The target was a rhodanese domain-containing protein from Methylococcales, and the sequence used may cover only one domain of it. The binder was an antibody Fv, a heavy and a light variable domain, with residues numbered sequentially along each chain. All structures were modelled, and every ranking reflects only how good an interface was predicted to be, with no experiment behind it.

Target sequence: MGLFGNYFGAREGFVKTLYKSGEKKYEGHIKAGKQYGLWTGFYKSGQKKNEVHFENGKKIGLNTIWFENGQKSGEEIYKDDELDGSYTEWFEDGRVKCKAVFKEGVLVEKDGEFVG

Starting design: VH: QVQLTESGPGLVAPSQSLSITCTVSGFSLKKRVIHWVRQPPGKGLEWLVVIANEEFKSYNSALKSRLSISKDNSKSQVFLKMNSLQTDDTAMYYCARLSRDYYWGQGTTLTVSS VL: DIELTQSPATLSVTPGDSVSLSCRASQSVFWSLHWYQQKSHESPRLLIKYMFSLESGIPSRFSGSGSGTDFTLSINSVETEDFGMYFCQQPEIFRSTFGGGTKLEIK

The site on the target was mostly strands, with loops at its edges. One part was rich in nonpolar and aromatic side chains (Y26, W39, F54, Y78, Y87, F102, L107), while D80, D81, E82 and E104 gave it acidic edges and K25, K34, K49, K59 and K110 supplied positive charge. In the starting model, the light chain covered the region around Y26, W39 and F54, with F30 and W31 as its main aromatic contacts. The heavy chain reached L107 through F56 and the acidic loop through R32 and R100. Each mutant below was compared with the reference, the best design up to that point.

**Mutant 1: heavy K30R + light K49T + light I93E**

This mutant combined substitutions in CDR-H1, the light framework and CDR-L3. It was predicted to bind worse, and the starting design remained the reference. Light K49 had formed a salt bridge with target D81, and T49 made no steady contact. Light I93 had packed against Y78 and L83, whereas E93 only grazed L83. Heavy R30, like K30, made marginal contact. The lost charge pair and the charge placed beside nonpolar residues may both have contributed, but the three effects cannot be separated.

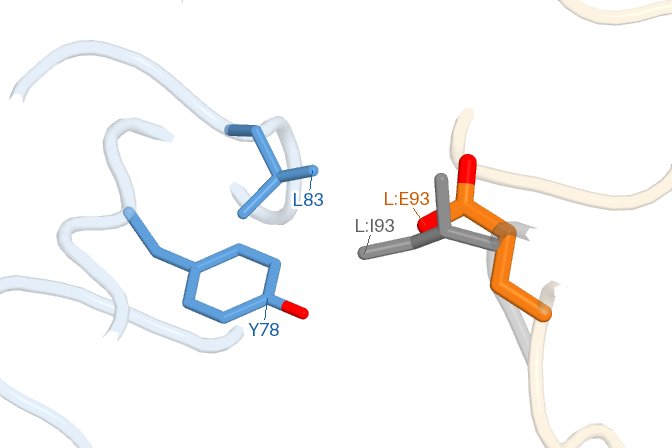
Light I93E near target Y78 and L83, with the old side chain in gray, the new one in orange and the target's residues in blue. Only one of the repeated predictions is pictured each time, with dashes for its possible hydrogen bonds; the text goes by what most predictions agree on, which may be fewer bonds.

**Mutant 2: heavy S58N + light F52M**

Here one substitution fell in CDR-H2 and the other in CDR-L2. Predicted affinity rose, and the mutant became the reference. Heavy position 58 had no steady target contact before or after. Light M52 kept the packing of F52 on target I30, Q35 and W39, while light F30 lost its packing on K25. The contacts therefore do not explain the gain, nor do they show which substitution produced it.

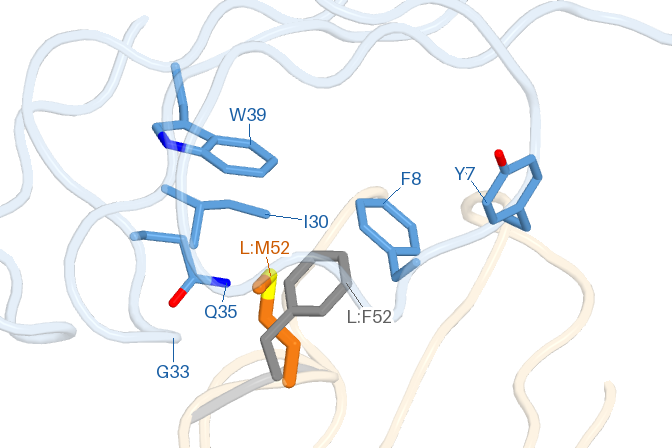
Light F52M beside target I30, Q35 and W39.

**Mutant 3: light I93V**

This single substitution in CDR-L3 left predicted affinity about the same, and the reference was kept. I93 had packed on target L83, and V93 did so too. Light F30 also regained its packing on K25. Valine is slightly smaller than isoleucine but equally nonpolar, which probably explains why so little changed.

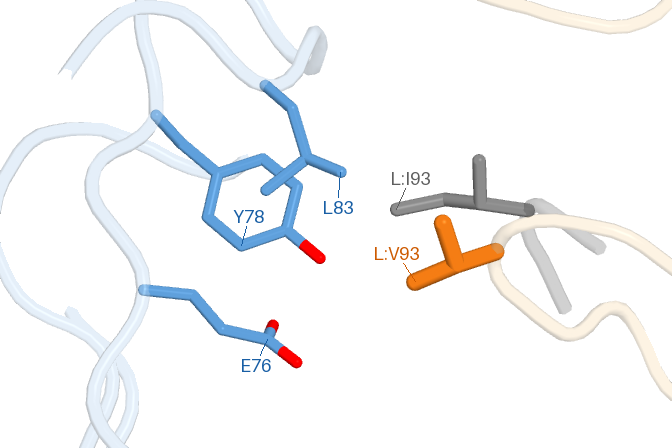
Light I93V near target Y78 and L83.

**Mutant 4: heavy F56W + light K49S + light Y50F**

Changes in CDR-H2, the light framework and CDR-L2 were made together. The mutant was a far poorer predicted binder and was not carried forward. In the reference, heavy F56 packed on target L107 and light K49 paired with D81. Light Y50 packed on F54, K59 and D81, and hydrogen-bonded to Q35 through its backbone and to D81. No reliable arrangement was predicted for the mutant, so its new contacts cannot be read. Losing both the lysine's charge and the tyrosine's hydroxyl near D81 may have hurt, though the heavy-chain change could also be responsible.

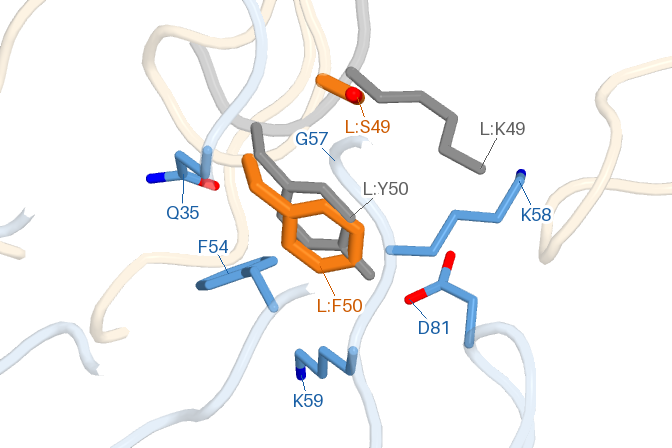
Light Y50F and K49S around target Q35, F54, K59 and D81.

**Mutant 5: heavy N53R + light S28G + light I93T**

These substitutions lay in CDR-H2, CDR-L1 and CDR-L3. Predicted affinity fell sharply, and the reference stood. The side chain of heavy N53 had hydrogen-bonded to the backbone of target L107, while R53 made only slight contact with V106. Light S28 had been marginal, and G28 had no steady contact. Light I93 lost its packing on L83, leaving T93 with a faint contact to G105. The backbone hydrogen bond from light L54 to K34 also disappeared. Threonine's polarity may suit the nonpolar position 93 poorly, but this mutant does not isolate that effect.

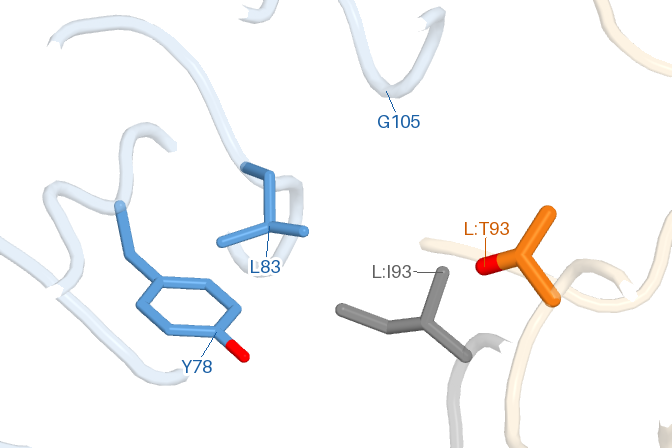
Light I93T near target Y78, L83 and G105.

**Mutant 6: heavy A52V**

This substitution in CDR-H2 was made alone. The mutant was a better predicted binder and became the reference. A52 had made only marginal contact with target V106, whereas V52 packed on L107. Nearby, heavy K31 gained packing and a backbone-to-backbone hydrogen bond with L107, and the side chain of heavy R32 hydrogen-bonded to the backbone of E104. The likely reason is that valine's larger nonpolar side chain gave L107 a better partner.

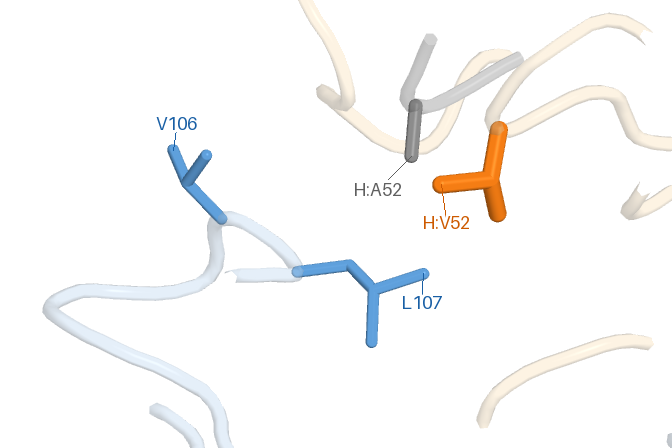
Heavy A52V beside target V106 and L107.

**Mutant 7: light I93V**

The CDR-L3 substitution of mutant 3 was repeated on the new reference. Predicted affinity again held about level, and the reference did not change. I93 had packed on target L83 and Y87, while V93 retained only the L83 contact. The shared nonpolar character of the two side chains probably mattered more than the small difference in size.

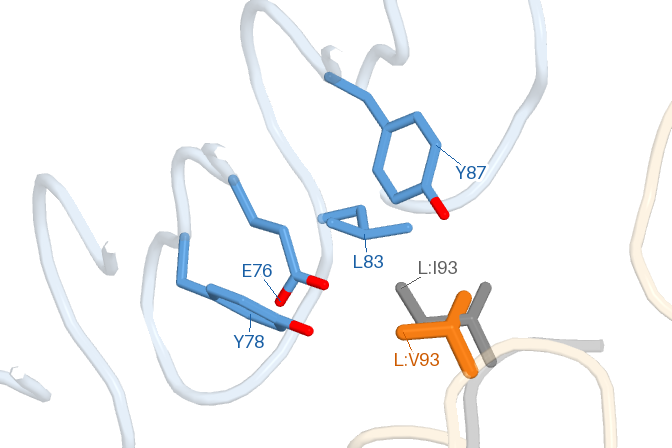
Light I93V near target Y78, L83 and Y87.

**Mutant 8: light F30N + light Y50K**

One substitution was in CDR-L1 and the other in CDR-L2. The mutant was predicted to bind far worse and was set aside. Light F30 had packed on target K25, Y26, G41 and K49, and Y50 had its contacts with Q35, F54, K59 and D81. The predicted pose of the mutant was too uncertain to show what replaced them. Asparagine offers much less nonpolar surface than phenylalanine, which may be part of the cause, but the two changes were not separated.

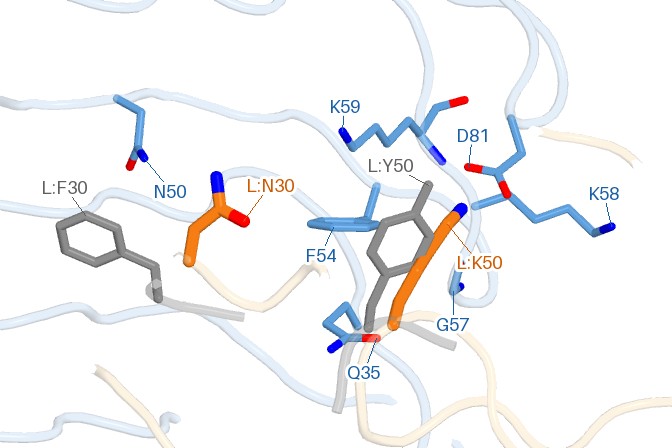
Light F30N and Y50K laid onto the earlier design's pose, with target Q35, N50, F54, K59 and D81.

**Mutant 9: heavy F56Y**

This single substitution in CDR-H2 lowered predicted affinity, so the reference was retained. F56 had packed on target L107, K110 and F114, but Y56 made no steady contact. Heavy K31 also lost both its packing on L107 and its backbone hydrogen bond there. Tyrosine differs from phenylalanine only by a hydroxyl, so that added polarity was probably unwelcome at this largely nonpolar spot.

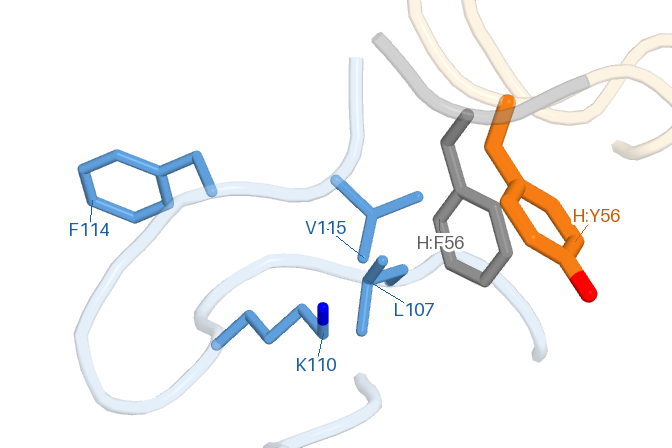
Heavy F56Y near target L107, K110 and F114.

**Mutant 10: light F30Y + light Y50S**

CDR-L1 and CDR-L2 were again changed together. The mutant was a far poorer predicted binder, and the reference was unaltered. The contacts at stake were those of F30 with target K25, Y26, G41 and K49, and those of Y50 with Q35, F54, K59 and D81. Once more, no dependable pose emerged from which to read new ones. Serine lacks the aromatic ring that had packed on F54, a plausible source of the loss, although F30Y may have contributed.

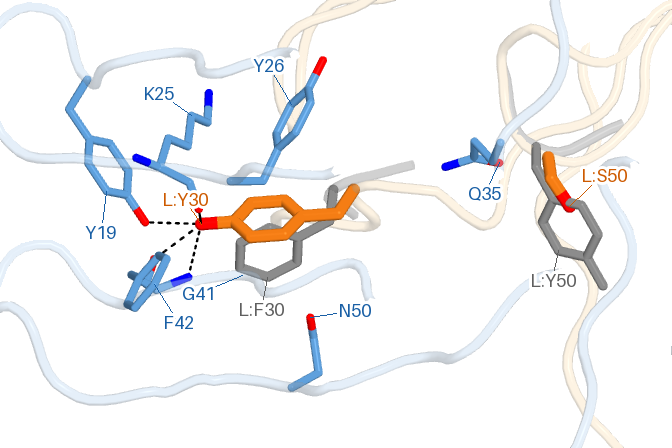
Light F30Y and Y50S near target K25, Y26, Q35 and G41.

**Mutant 11: heavy R100N + light F94W**

These substitutions lay in CDR-H3 and CDR-L3. Predicted affinity dropped by a large margin, and the mutant was not adopted. Heavy R100 had packed on target D80 and E82. N100 kept packing on E82 and formed a hydrogen bond with it, but lost D80. Light W94 still packed on F102 and gained a hydrogen bond to Y87. Elsewhere, heavy K31 and V52 lost their contacts with L107. Asparagine cannot supply arginine's positive charge to this acidic loop, which may account for some of the fall.

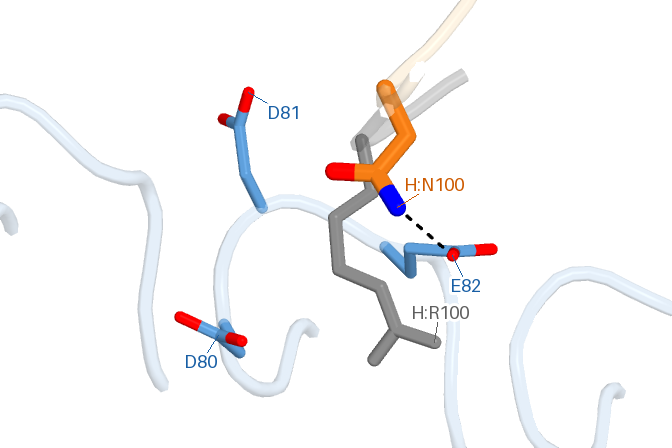
Heavy R100N facing target D80, D81 and E82.

**Mutant 12: heavy R100L + light M51V**

Position 100 in CDR-H3 was changed again, this time with a substitution in CDR-L2. The mutant was predicted to bind far worse, and the reference remained in place. Heavy R100 had packed on target D80 and E82, and light M51 on Y26 and W39. The mutant's interface could not be modelled with confidence. Leucine carries no charge to complement the acidic loop, a likely handicap, but M51V was not tested separately.

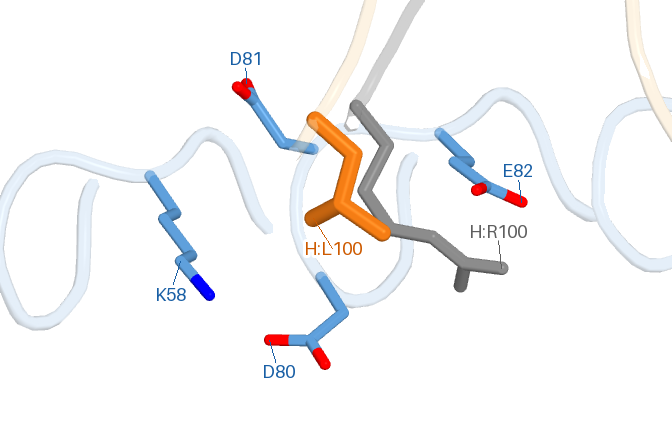
Heavy R100L near target D80, D81 and E82.

**Mutant 13: heavy F56E + light M52Y + light I93M**

Substitutions in CDR-H2, CDR-L2 and CDR-L3 were combined. Predicted affinity fell far below that of the reference, which was kept. Heavy E56 still packed on target L107 and K110 and formed a salt bridge with K110, but lost F114. Light Y52 packed on I30, Q35 and W39, and M93 on L83 and F102. Heavy R32 and R100 even gained salt bridges with E82 and D80, while V52 lost L107. A charged group in place of a nonpolar ring at position 56 may have cost more than the new salt bridge returned, but the contacts alone do not settle the matter.

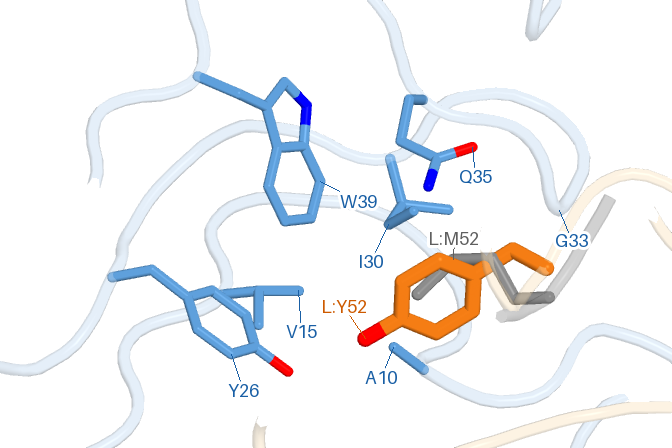
Light M52Y near target I30, Q35 and W39.

**Mutant 14: heavy K31E + heavy F56H + light F30W**

Two heavy-chain substitutions, in CDR-H1 and CDR-H2, accompanied one in CDR-L1. The result was a far poorer predicted binder, and the reference carried on unchanged. Heavy K31 had packed on and hydrogen-bonded with target L107, whereas E31 made only slight contact with E104 and V106. Heavy H56 packed on L107 and V115. Light W30 kept Y26, G41 and K49, and its side chain hydrogen-bonded to the backbone of K25. Heavy V52 lost L107. Repulsion between E31 and the target's E104 is one possible cause among the three changes.

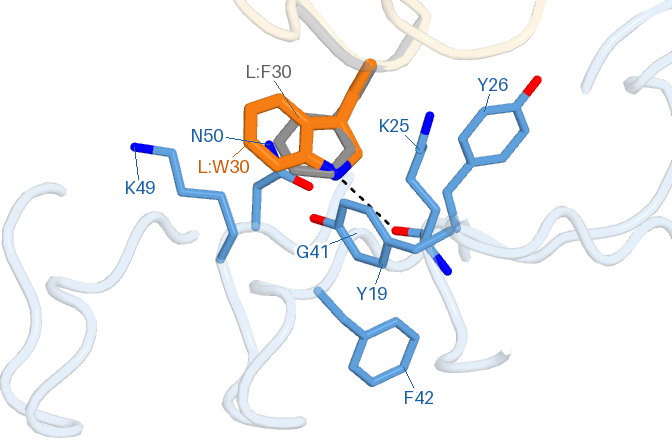
Light F30W near target K25, Y26, G41 and K49.

**Mutant 15: heavy K31G + light M52L + light I93V**

This mutant joined substitutions in CDR-H1, CDR-L2 and CDR-L3. It was predicted to bind better and became the reference. Heavy G31 gave up the side-chain packing on target L107 but kept the backbone-to-backbone hydrogen bond. Light L52 packed on K34 and Q35, where M52 had packed on I30 and Q35, and V93 kept L83 but not Y87. The side chain of heavy K30 gained a hydrogen bond to the backbone of G116. Because I93V alone had twice made little difference, the gain probably came from K31G, M52L or the combination.

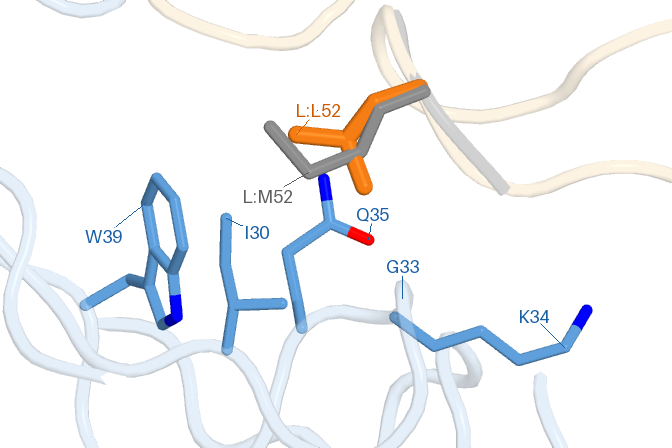
Light M52L near target I30, K34 and Q35.

**Mutant 16: light L52Y**

This lone substitution in CDR-L2 left predicted affinity essentially unchanged, and the reference was not replaced. L52 had packed on target K34 and Q35, while Y52 packed on A10 and I30. Light V93 also gained packing on Y87. Tyrosine's larger ring apparently found different partners of similar value.

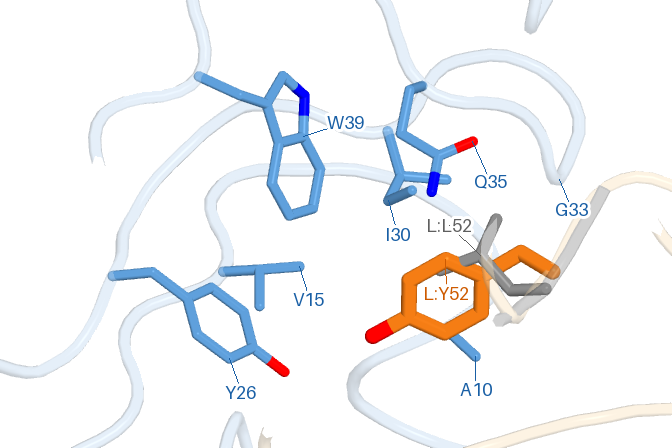
Light L52Y near target A10, I30 and Q35.

**The best design**

The best predicted binder was mutant 15, which was ranked far above the starting design. Relative to that start, it carried heavy K31G + A52V + S58N and light F52L + I93V.

Best design: VH: QVQLTESGPGLVAPSQSLSITCTVSGFSLKGRVIHWVRQPPGKGLEWLVVIVNEEFKNYNSALKSRLSISKDNSKSQVFLKMNSLQTDDTAMYYCARLSRDYYWGQGTTLTVSS VL: DIELTQSPATLSVTPGDSVSLSCRASQSVFWSLHWYQQKSHESPRLLIKYMLSLESGIPSRFSGSGSGTDFTLSINSVETEDFGMYFCQQPEVFRSTFGGGTKLEIK

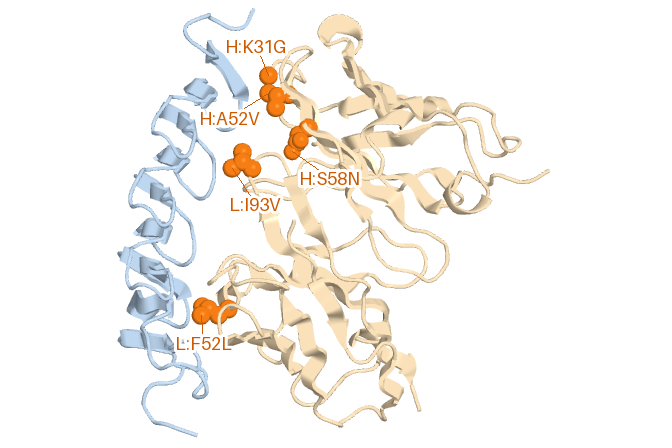
The whole complex, with the target in pale blue, the binder in pale orange and the side chains that differ from the start as orange spheres.

**What this target wants from a binder**

The predictions favor a nonpolar heavy-chain surface against target L107. Valine at heavy 52 improved on alanine when tested alone, and phenylalanine at heavy 56 was preferred to tyrosine. Tryptophan, glutamate and histidine at 56 appeared only in combinations that ranked far worse, so their own costs are uncertain. At heavy 31, glycine was compatible with a better design, while glutamate occurred in a much poorer one.

Against the acidic loop, the predictions favor keeping arginine at heavy 100. Both neutral replacements ranked far worse, though each came with a second change. Light K49 beside D81 and light Y50, which reaches Q35, F54, K59 and D81, also seem worth keeping, with the same reservation. Light F30 belongs with them, since every mutant that replaced it fell far behind.

Light 93 appears to want a modest nonpolar side chain: isoleucine and valine were interchangeable, whereas glutamate, threonine and methionine appeared only in poorer combinations. Light 52 was more forgiving, since leucine and tyrosine ranked alike. Light W31 kept broad contacts with Y26, W39 and F54 but was never varied, so its importance is inferred from the model alone.

The main things to avoid are polar or charged groups against the L107 patch and the loss of positive charge facing D80 to E82. Extra contacts are not a sufficient guide, as mutant 13 gained several salt bridges and was still predicted to bind far worse.